Scientist: The target is the phosphopantetheine attachment site from Planctomycetales.

Target sequence: MVDGTFVSESTVNAMNDETTSSPDTSQPPTRSSAEIQNWLLDKLAEELEIDRSQIQVNEPILAQGIDSMHVVAIVAQLEDWLGIRFSSNPLEDYPSIEALSQSLGANDEPG

Starting minibinder sequence: SEELLEEVEEAFEEIVEEMDKFPADDEDYFRYIQRRIRIFAEYLEELFEGASPEERRRIWSTQKAAIRRFLKARREFRRARRRAQ

Structure prediction before any mutation:
Amino acid sequence: MVDGTFVSESTVNAMNDETTSSPDTSQPPTRSSAEIQNWLLDKLAEELEIDRSQIQVNEPILAQGIDSMHVVAIVAQLEDWLGIRFSSNPLEDYPSIEALSQSLGANDEPG
Amino acid sequence: SEELLEEVEEAFEEIVEEMDKFPADDEDYFRYIQRRIRIFAEYLEELFEGASPEERRRIWSTQKAAIRRFLKARREFRRARRRAQ
């Protein structure tokens, strides 16, 4: 059924709707790891009103003095941008920007 | 526990209801709401330590929903503020 495209996907500008509606629920995201990492850096810098050079991509996000409320806000926005929904907090498995972006990137499958 | 998860859900619903009462024209008000969400997020960290996988997913979903509501309200506030300037 193609009239029920789930709207969290890149096909939101298509006529499709959800119900078996995504391009395929098993498909990886369409963004590269590098794109996702840059997006996360820009969003965190914007939210914290700091220079993005102050954010270490290879360190746990929560260990850098970034509070959990900002983390949840960034993840929620990431979900909307990628058209996905995390069933649990992804930082439990991928605590750094680098780890998270690599796990989500379309060029690589996490591994 | 289920009782505690219900209390968390009710608390976030109260925060969301407060956001709906106020026009998005007072930055001090958004700072107040943000602080309330942050306090609950810190409290939830203790719950996560003892929570089952199902409870953690429920807390995560509830927290995200409240924060999505806050982000929407903040976006409207910032848009209205730019138009006033």

All the structures and changes in binding we discuss are computed, not measured.

The first step changes the binder's R to E at position 38 and L to V at position 71. What happens?

Colleague: The modelled interface deteriorates. In helix 2, R38 rests against the target's D67, and glutamate puts a like charge beside that aspartate. In helix 3, L71 lies against the target's A73 and Q77, whereas the shorter valine only grazes A73. Either replacement could be responsible, and the starting design remains the incumbent.

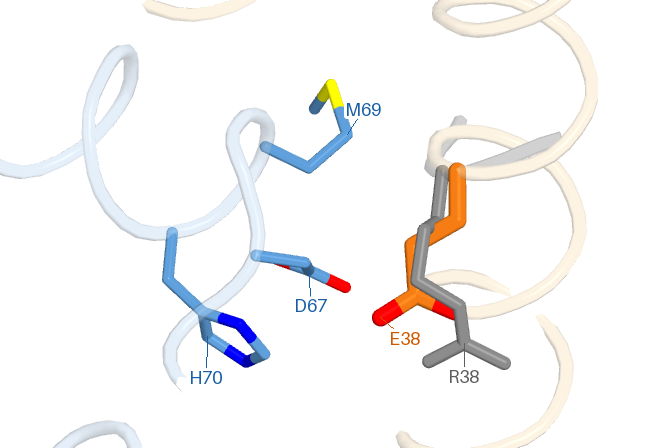
R to E at binder position 38 near target D67 and M69, with the old binder overlaid on the new pose, the old side chain gray, the new one orange and target residues blue. These views use one predicted model apiece and draw its polar contacts as dashes; the text counts only contacts that most of the models share.

Scientist: What about E to Q at position 45 with R to Q at position 68?

Colleague: That is a far poorer predicted binder, with no reliable placement on the target. The binder's E45 only brushes the target's S68, but its R68 forms salt bridges with target E79 and D80 and a hydrogen bond to the backbone of A76. Losing that positive charge is the likelier cause, though the pair doesn't isolate it.

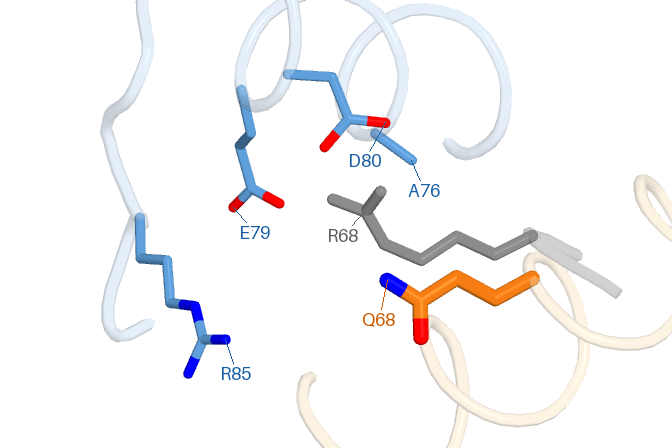
R to Q at binder position 68, with target A76, E79, D80 and R85.

Scientist: And L to Y at position 71, alone?

Colleague: It is predicted to bind more weakly. Tyrosine keeps contact with the target's A73 and hydrogen bonds to E47, but gives up Q77. Elsewhere, binder R56 loses its salt bridge to target E92, and binder W60 its hydrogen bond to the target's F86 backbone. The ring may disturb how helix 3 sits.

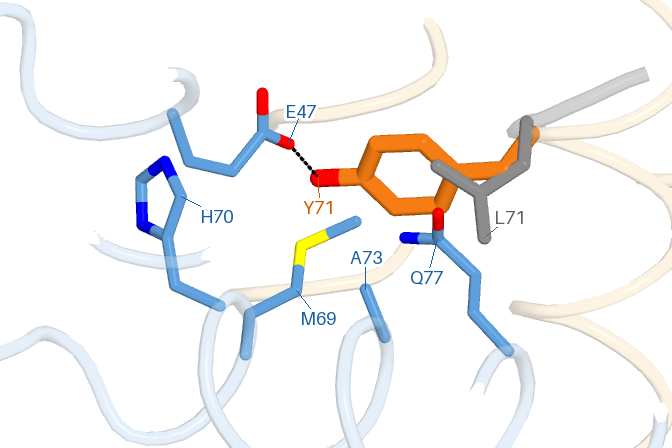
L to Y at binder position 71, with target E47, A73 and Q77.

Scientist: How does I to M at position 67 fare?

Colleague: The replacement is predicted to destabilize the complex. The binder's I67 nestles against target V72 and A73, while methionine touches M69 and A73 and lets go of V72. The salt bridge to target E92 disappears too. Both side chains are hydrophobic, so the branched shape of isoleucine probably matters.

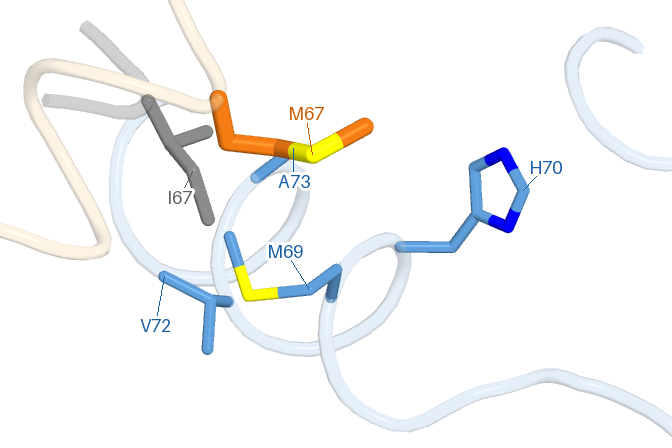
I to M at binder position 67, with target M69, V72 and A73.

Scientist: Next is A to I at position 41.

Colleague: The modelled interface improves, and this becomes the incumbent. Alanine, in the binder's helix 2, hardly reaches the target's S68, whereas isoleucine sits against it. The larger side chain plausibly fills space that a lone methyl group leaves empty.

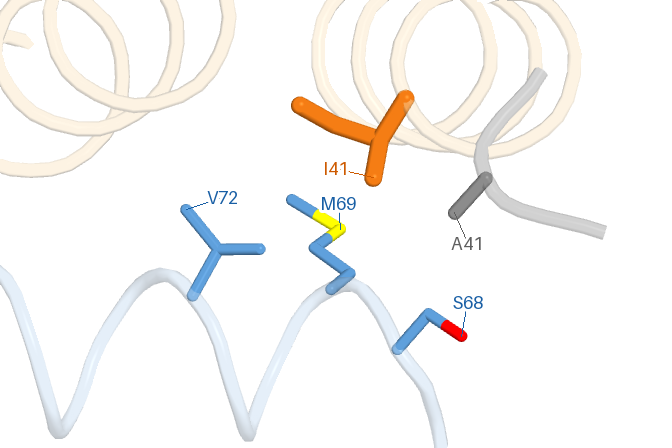
A to I at binder position 41, with target S68, M69 and V72.

Scientist: With I41 in place, what about E to G at position 45 and R to D at position 68?

Colleague: Predicted binding is weaker. In the incumbent, binder E45 hydrogen bonds to target S68, which a glycine with no side chain cannot reproduce. Aspartate at 68 forfeits the salt bridges to target E79 and D80 and finds no lasting partner, as one might expect of an acid facing acids. Glycine also tends to loosen helices, so both replacements may contribute.

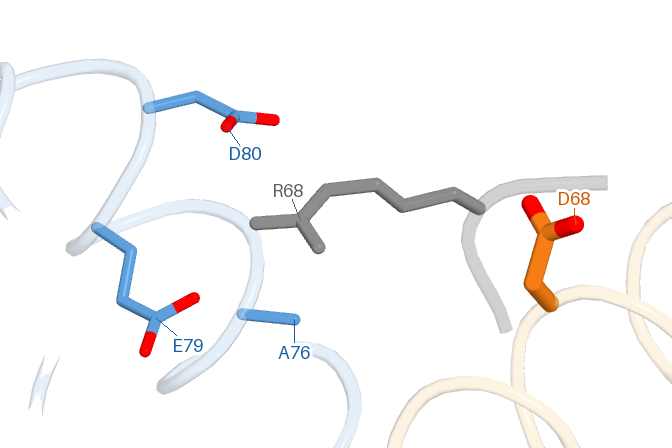
R to D at binder position 68, with target A76, E79 and D80.

Scientist: What does R to H at position 38 do?

Colleague: Predicted binding is essentially unchanged, so the incumbent keeps its arginine. Here R38 leans on the target's M69, and histidine touches both M69 and D67. Since histidine is mostly neutral, this position seems not to need a full positive charge.

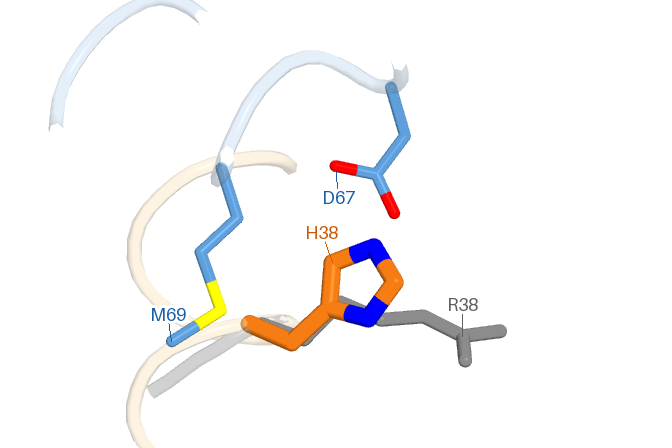
R to H at binder position 38, with target D67 and M69.

Scientist: And I to N at position 41?

Colleague: The modelled interface holds about level, and I41 stays. Where isoleucine presses against the target's S68, asparagine hydrogen bonds to it and also contacts M69. That suggests the position rewards reaching S68, whether with a nonpolar side chain or a polar one.

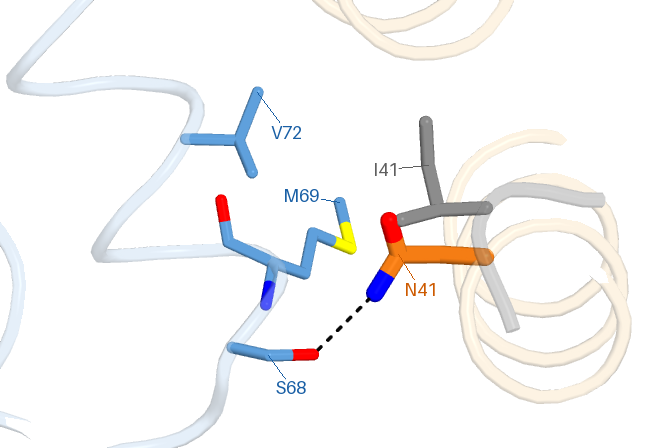
I to N at binder position 41, with target S68, M69 and V72.

Scientist: Suppose we combine I to S at position 67 with F to N at position 70.

Colleague: The result is a poorer predicted binder. Serine still touches target M69, V72 and A73, and asparagine still touches M69, but smaller polar groups presumably cover this hydrophobic patch less well. Binder I37 and I41 also lose their contacts with target M69 and S68, respectively. A new salt bridge from binder R78 to target E49 doesn't make up the difference.

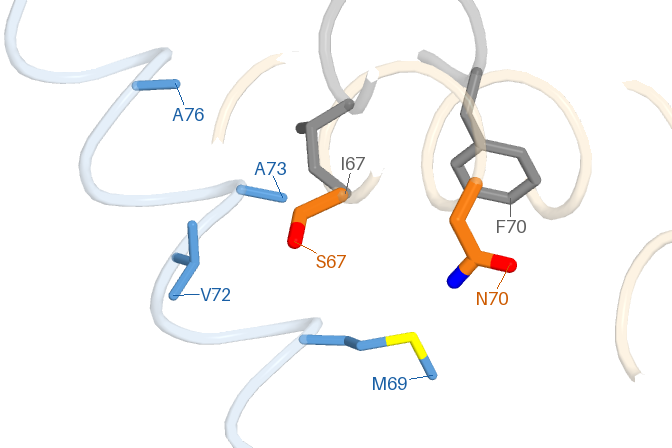
I to S at binder position 67 and F to N at position 70, with target M69, V72 and A73.

Scientist: How about F to L at position 70 with L to D at position 71?

Colleague: The modelled interface deteriorates sharply. The binder's F70 lies against target M69, which leucine scarcely reaches. Its L71 contacts target Q77, while aspartate holds on to nothing consistently. Binder I37 also parts from M69. Thinning the hydrophobic face at two adjacent positions is a plausible cause, but their shares can't be separated.

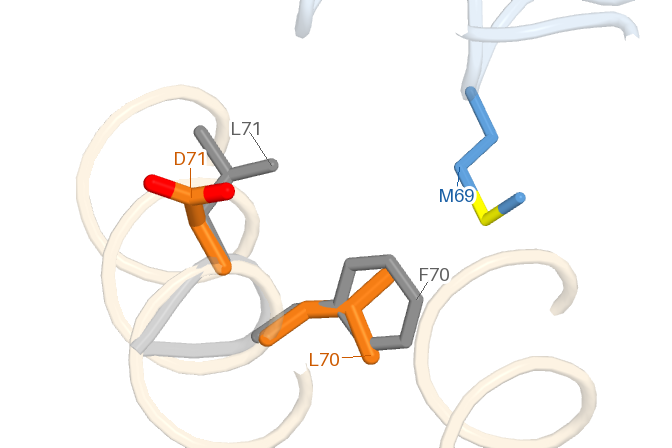
F to L at binder position 70 and L to D at position 71, with target M69 and the old binder overlaid on the new pose.

Scientist: What happens with R to W at position 74?

Colleague: It is predicted to destabilize the complex severely, leaving the binder without a trustworthy position. Its R74 forms a salt bridge with the target's E47. Tryptophan cannot supply that charge, and its rigid bulk may also fit badly. As a single replacement, this shows directly that the prediction is sensitive to position 74.

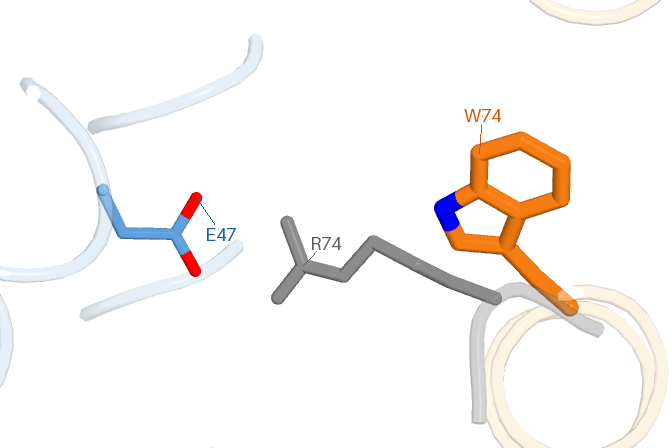
R to W at binder position 74 near target E47, with the variant overlaid on the earlier design's pose.

Scientist: Now take R to E at position 57 and W to F at position 60.

Colleague: This design is predicted to bind more tightly and becomes the incumbent. Glutamate settles against S87 in a target loop, which arginine only skims. Phenylalanine keeps tryptophan's contacts with target V75, S88 and N89, but drops V72, S87, P90 and the hydrogen bond to the F86 backbone. The contacts don't readily explain the gain. A smaller ring may sit more comfortably, but neither replacement can be credited alone.

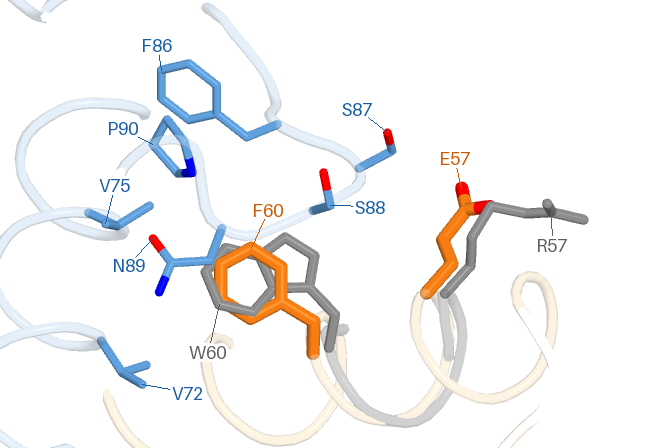
R to E at binder position 57 and W to F at position 60, with target V75, F86, S87, S88 and N89.

Scientist: From there, what about E to N at position 57 and F to M at position 60?

Colleague: The modelled interface gets worse. Asparagine, shorter than glutamate, makes only glancing contact with the target's S87. Methionine retains target S88 and N89 but loses V75, and binder K64 loses its hydrogen bond to the target's F86 backbone. An aromatic ring may span the gap between the target's helix and loop better than a flexible chain.

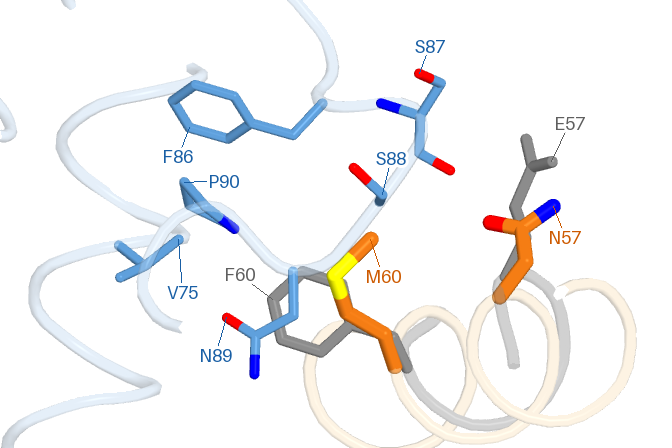
E to N at binder position 57 and F to M at position 60, with target V75, S87, S88 and N89.

Scientist: And E to S at position 57 with R to Q at position 68?

Colleague: Predicted binding is much weaker, and no dependable arrangement emerges. Serine shortens the side chain that meets target S87, and glutamine removes the charge that pairs with target E79 and D80. Both designs carrying Q68 fare this way with different companion replacements, which points toward position 68 without proving it.

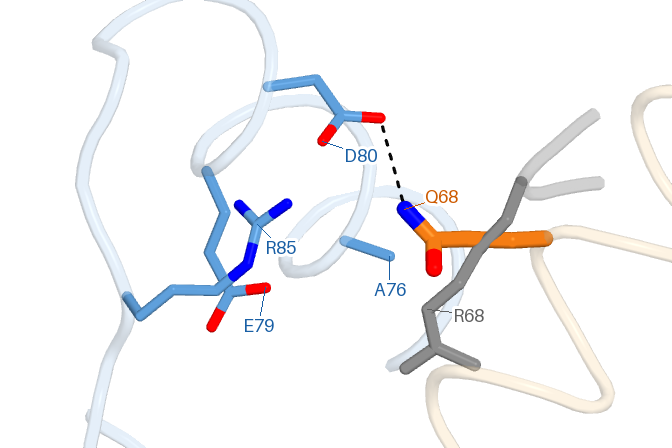
R to Q at binder position 68, with target A76, E79, D80 and R85.

Scientist: What follows from I to E at position 67 and R to E at position 68?

Colleague: A far poorer predicted binder, whose placement is too uncertain to read new contacts from. One glutamate replaces the isoleucine covering target M69, V72 and A73, and the other replaces the arginine paired with target E79 and D80. Burying a charge and bringing like charges together would both be expected to cost stability.

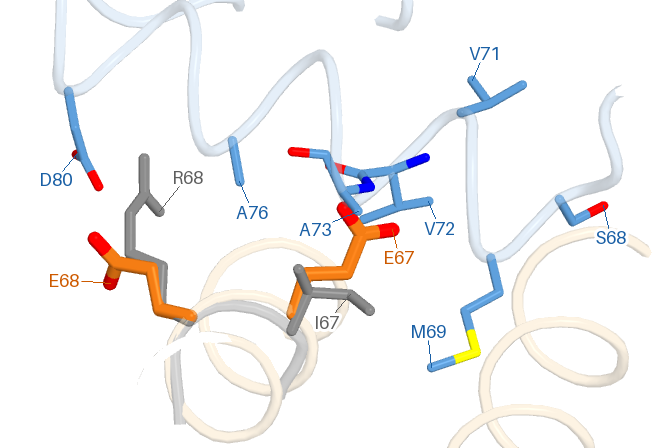
I to E at binder position 67 and R to E at position 68 near target M69, V72, A73 and D80, with the variant overlaid on the earlier design's pose.

Scientist: Consider Q to L at position 34 with F to H at position 60.

Colleague: Together they are predicted to destabilize the complex greatly, and no convincing docked structure results. In the incumbent, binder Q34 touches target M69, and F60 fits against target V75, S88 and N89. The smaller, more polar histidine may suit V75 poorly, but the leucine could be to blame as well.

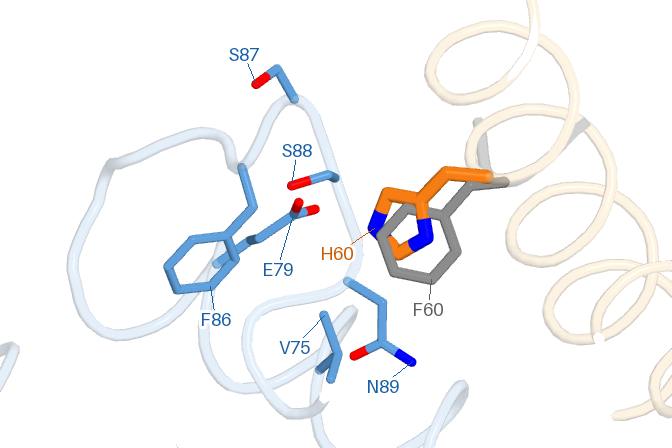
F to H at binder position 60, with target V75, S88 and N89.

Scientist: And F to L at position 70 with R to H at position 74?

Colleague: The modelled interface deteriorates. Leucine again only grazes the target's M69, and histidine loses the salt bridge to target E47 without finding a stable alternative. The binder moves on the target, and its Q34 and I37 both come away from M69. The loss is milder than with tryptophan at 74, hinting that more than charge is involved there.

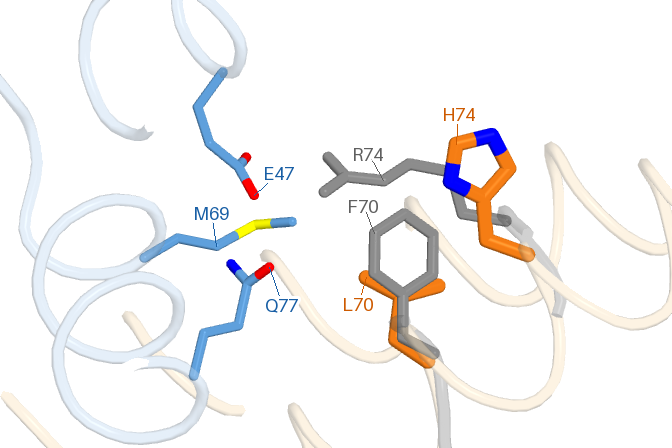
F to L at binder position 70 and R to H at position 74, with target E47, M69 and Q77.

Scientist: Which design comes out best overall?

Colleague: The incumbent, carrying A to I at position 41, R to E at position 57 and W to F at position 60. It is a far better predicted binder than the starting design, and its interface is modelled with confidence.

Final sequence: SEELLEEVEEAFEEIVEEMDKFPADDEDYFRYIQRRIRIFIEYLEELFEGASPEERERIFSTQKAAIRRFLKARREFRRARRRAQ

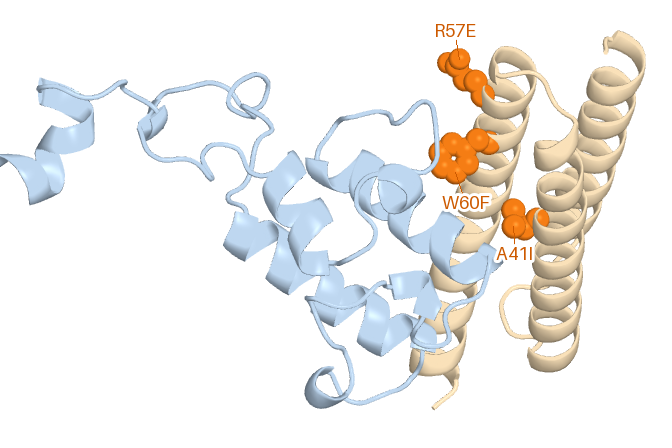
The whole final complex, with the target pale blue, the binder pale orange and the side chains that differ from the start shown as orange spheres.

Scientist: So what does this target want from a binder?

Colleague: The predictions favor hydrophobic cover over the target's M69, V72 and A73, flanked by positive charges. Branched I67 and aromatic F70 supply that cover from the binder, helped by Q34 and I37, while L71 meets target Q77. Binder R74 pairs with target E47, K64 with E79, and R68 with both E79 and D80, although the evidence for R68 comes only from paired replacements.

Binder position 41 benefits from a side chain that reaches target S68, with isoleucine and asparagine about equal, and position 38 accepts arginine or histidine. Against the target's loop from S87 to N89, the favored combination is the binder's E57 with F60.

The predictions argue against removing the positive charge at binder position 68 or 74, putting acids opposite the target's acids, or making positions 67, 70 and 71 smaller or polar. Even methionine at 67 and tyrosine at 71 fare worse, so fit appears to count for more than size or an extra hydrogen bond.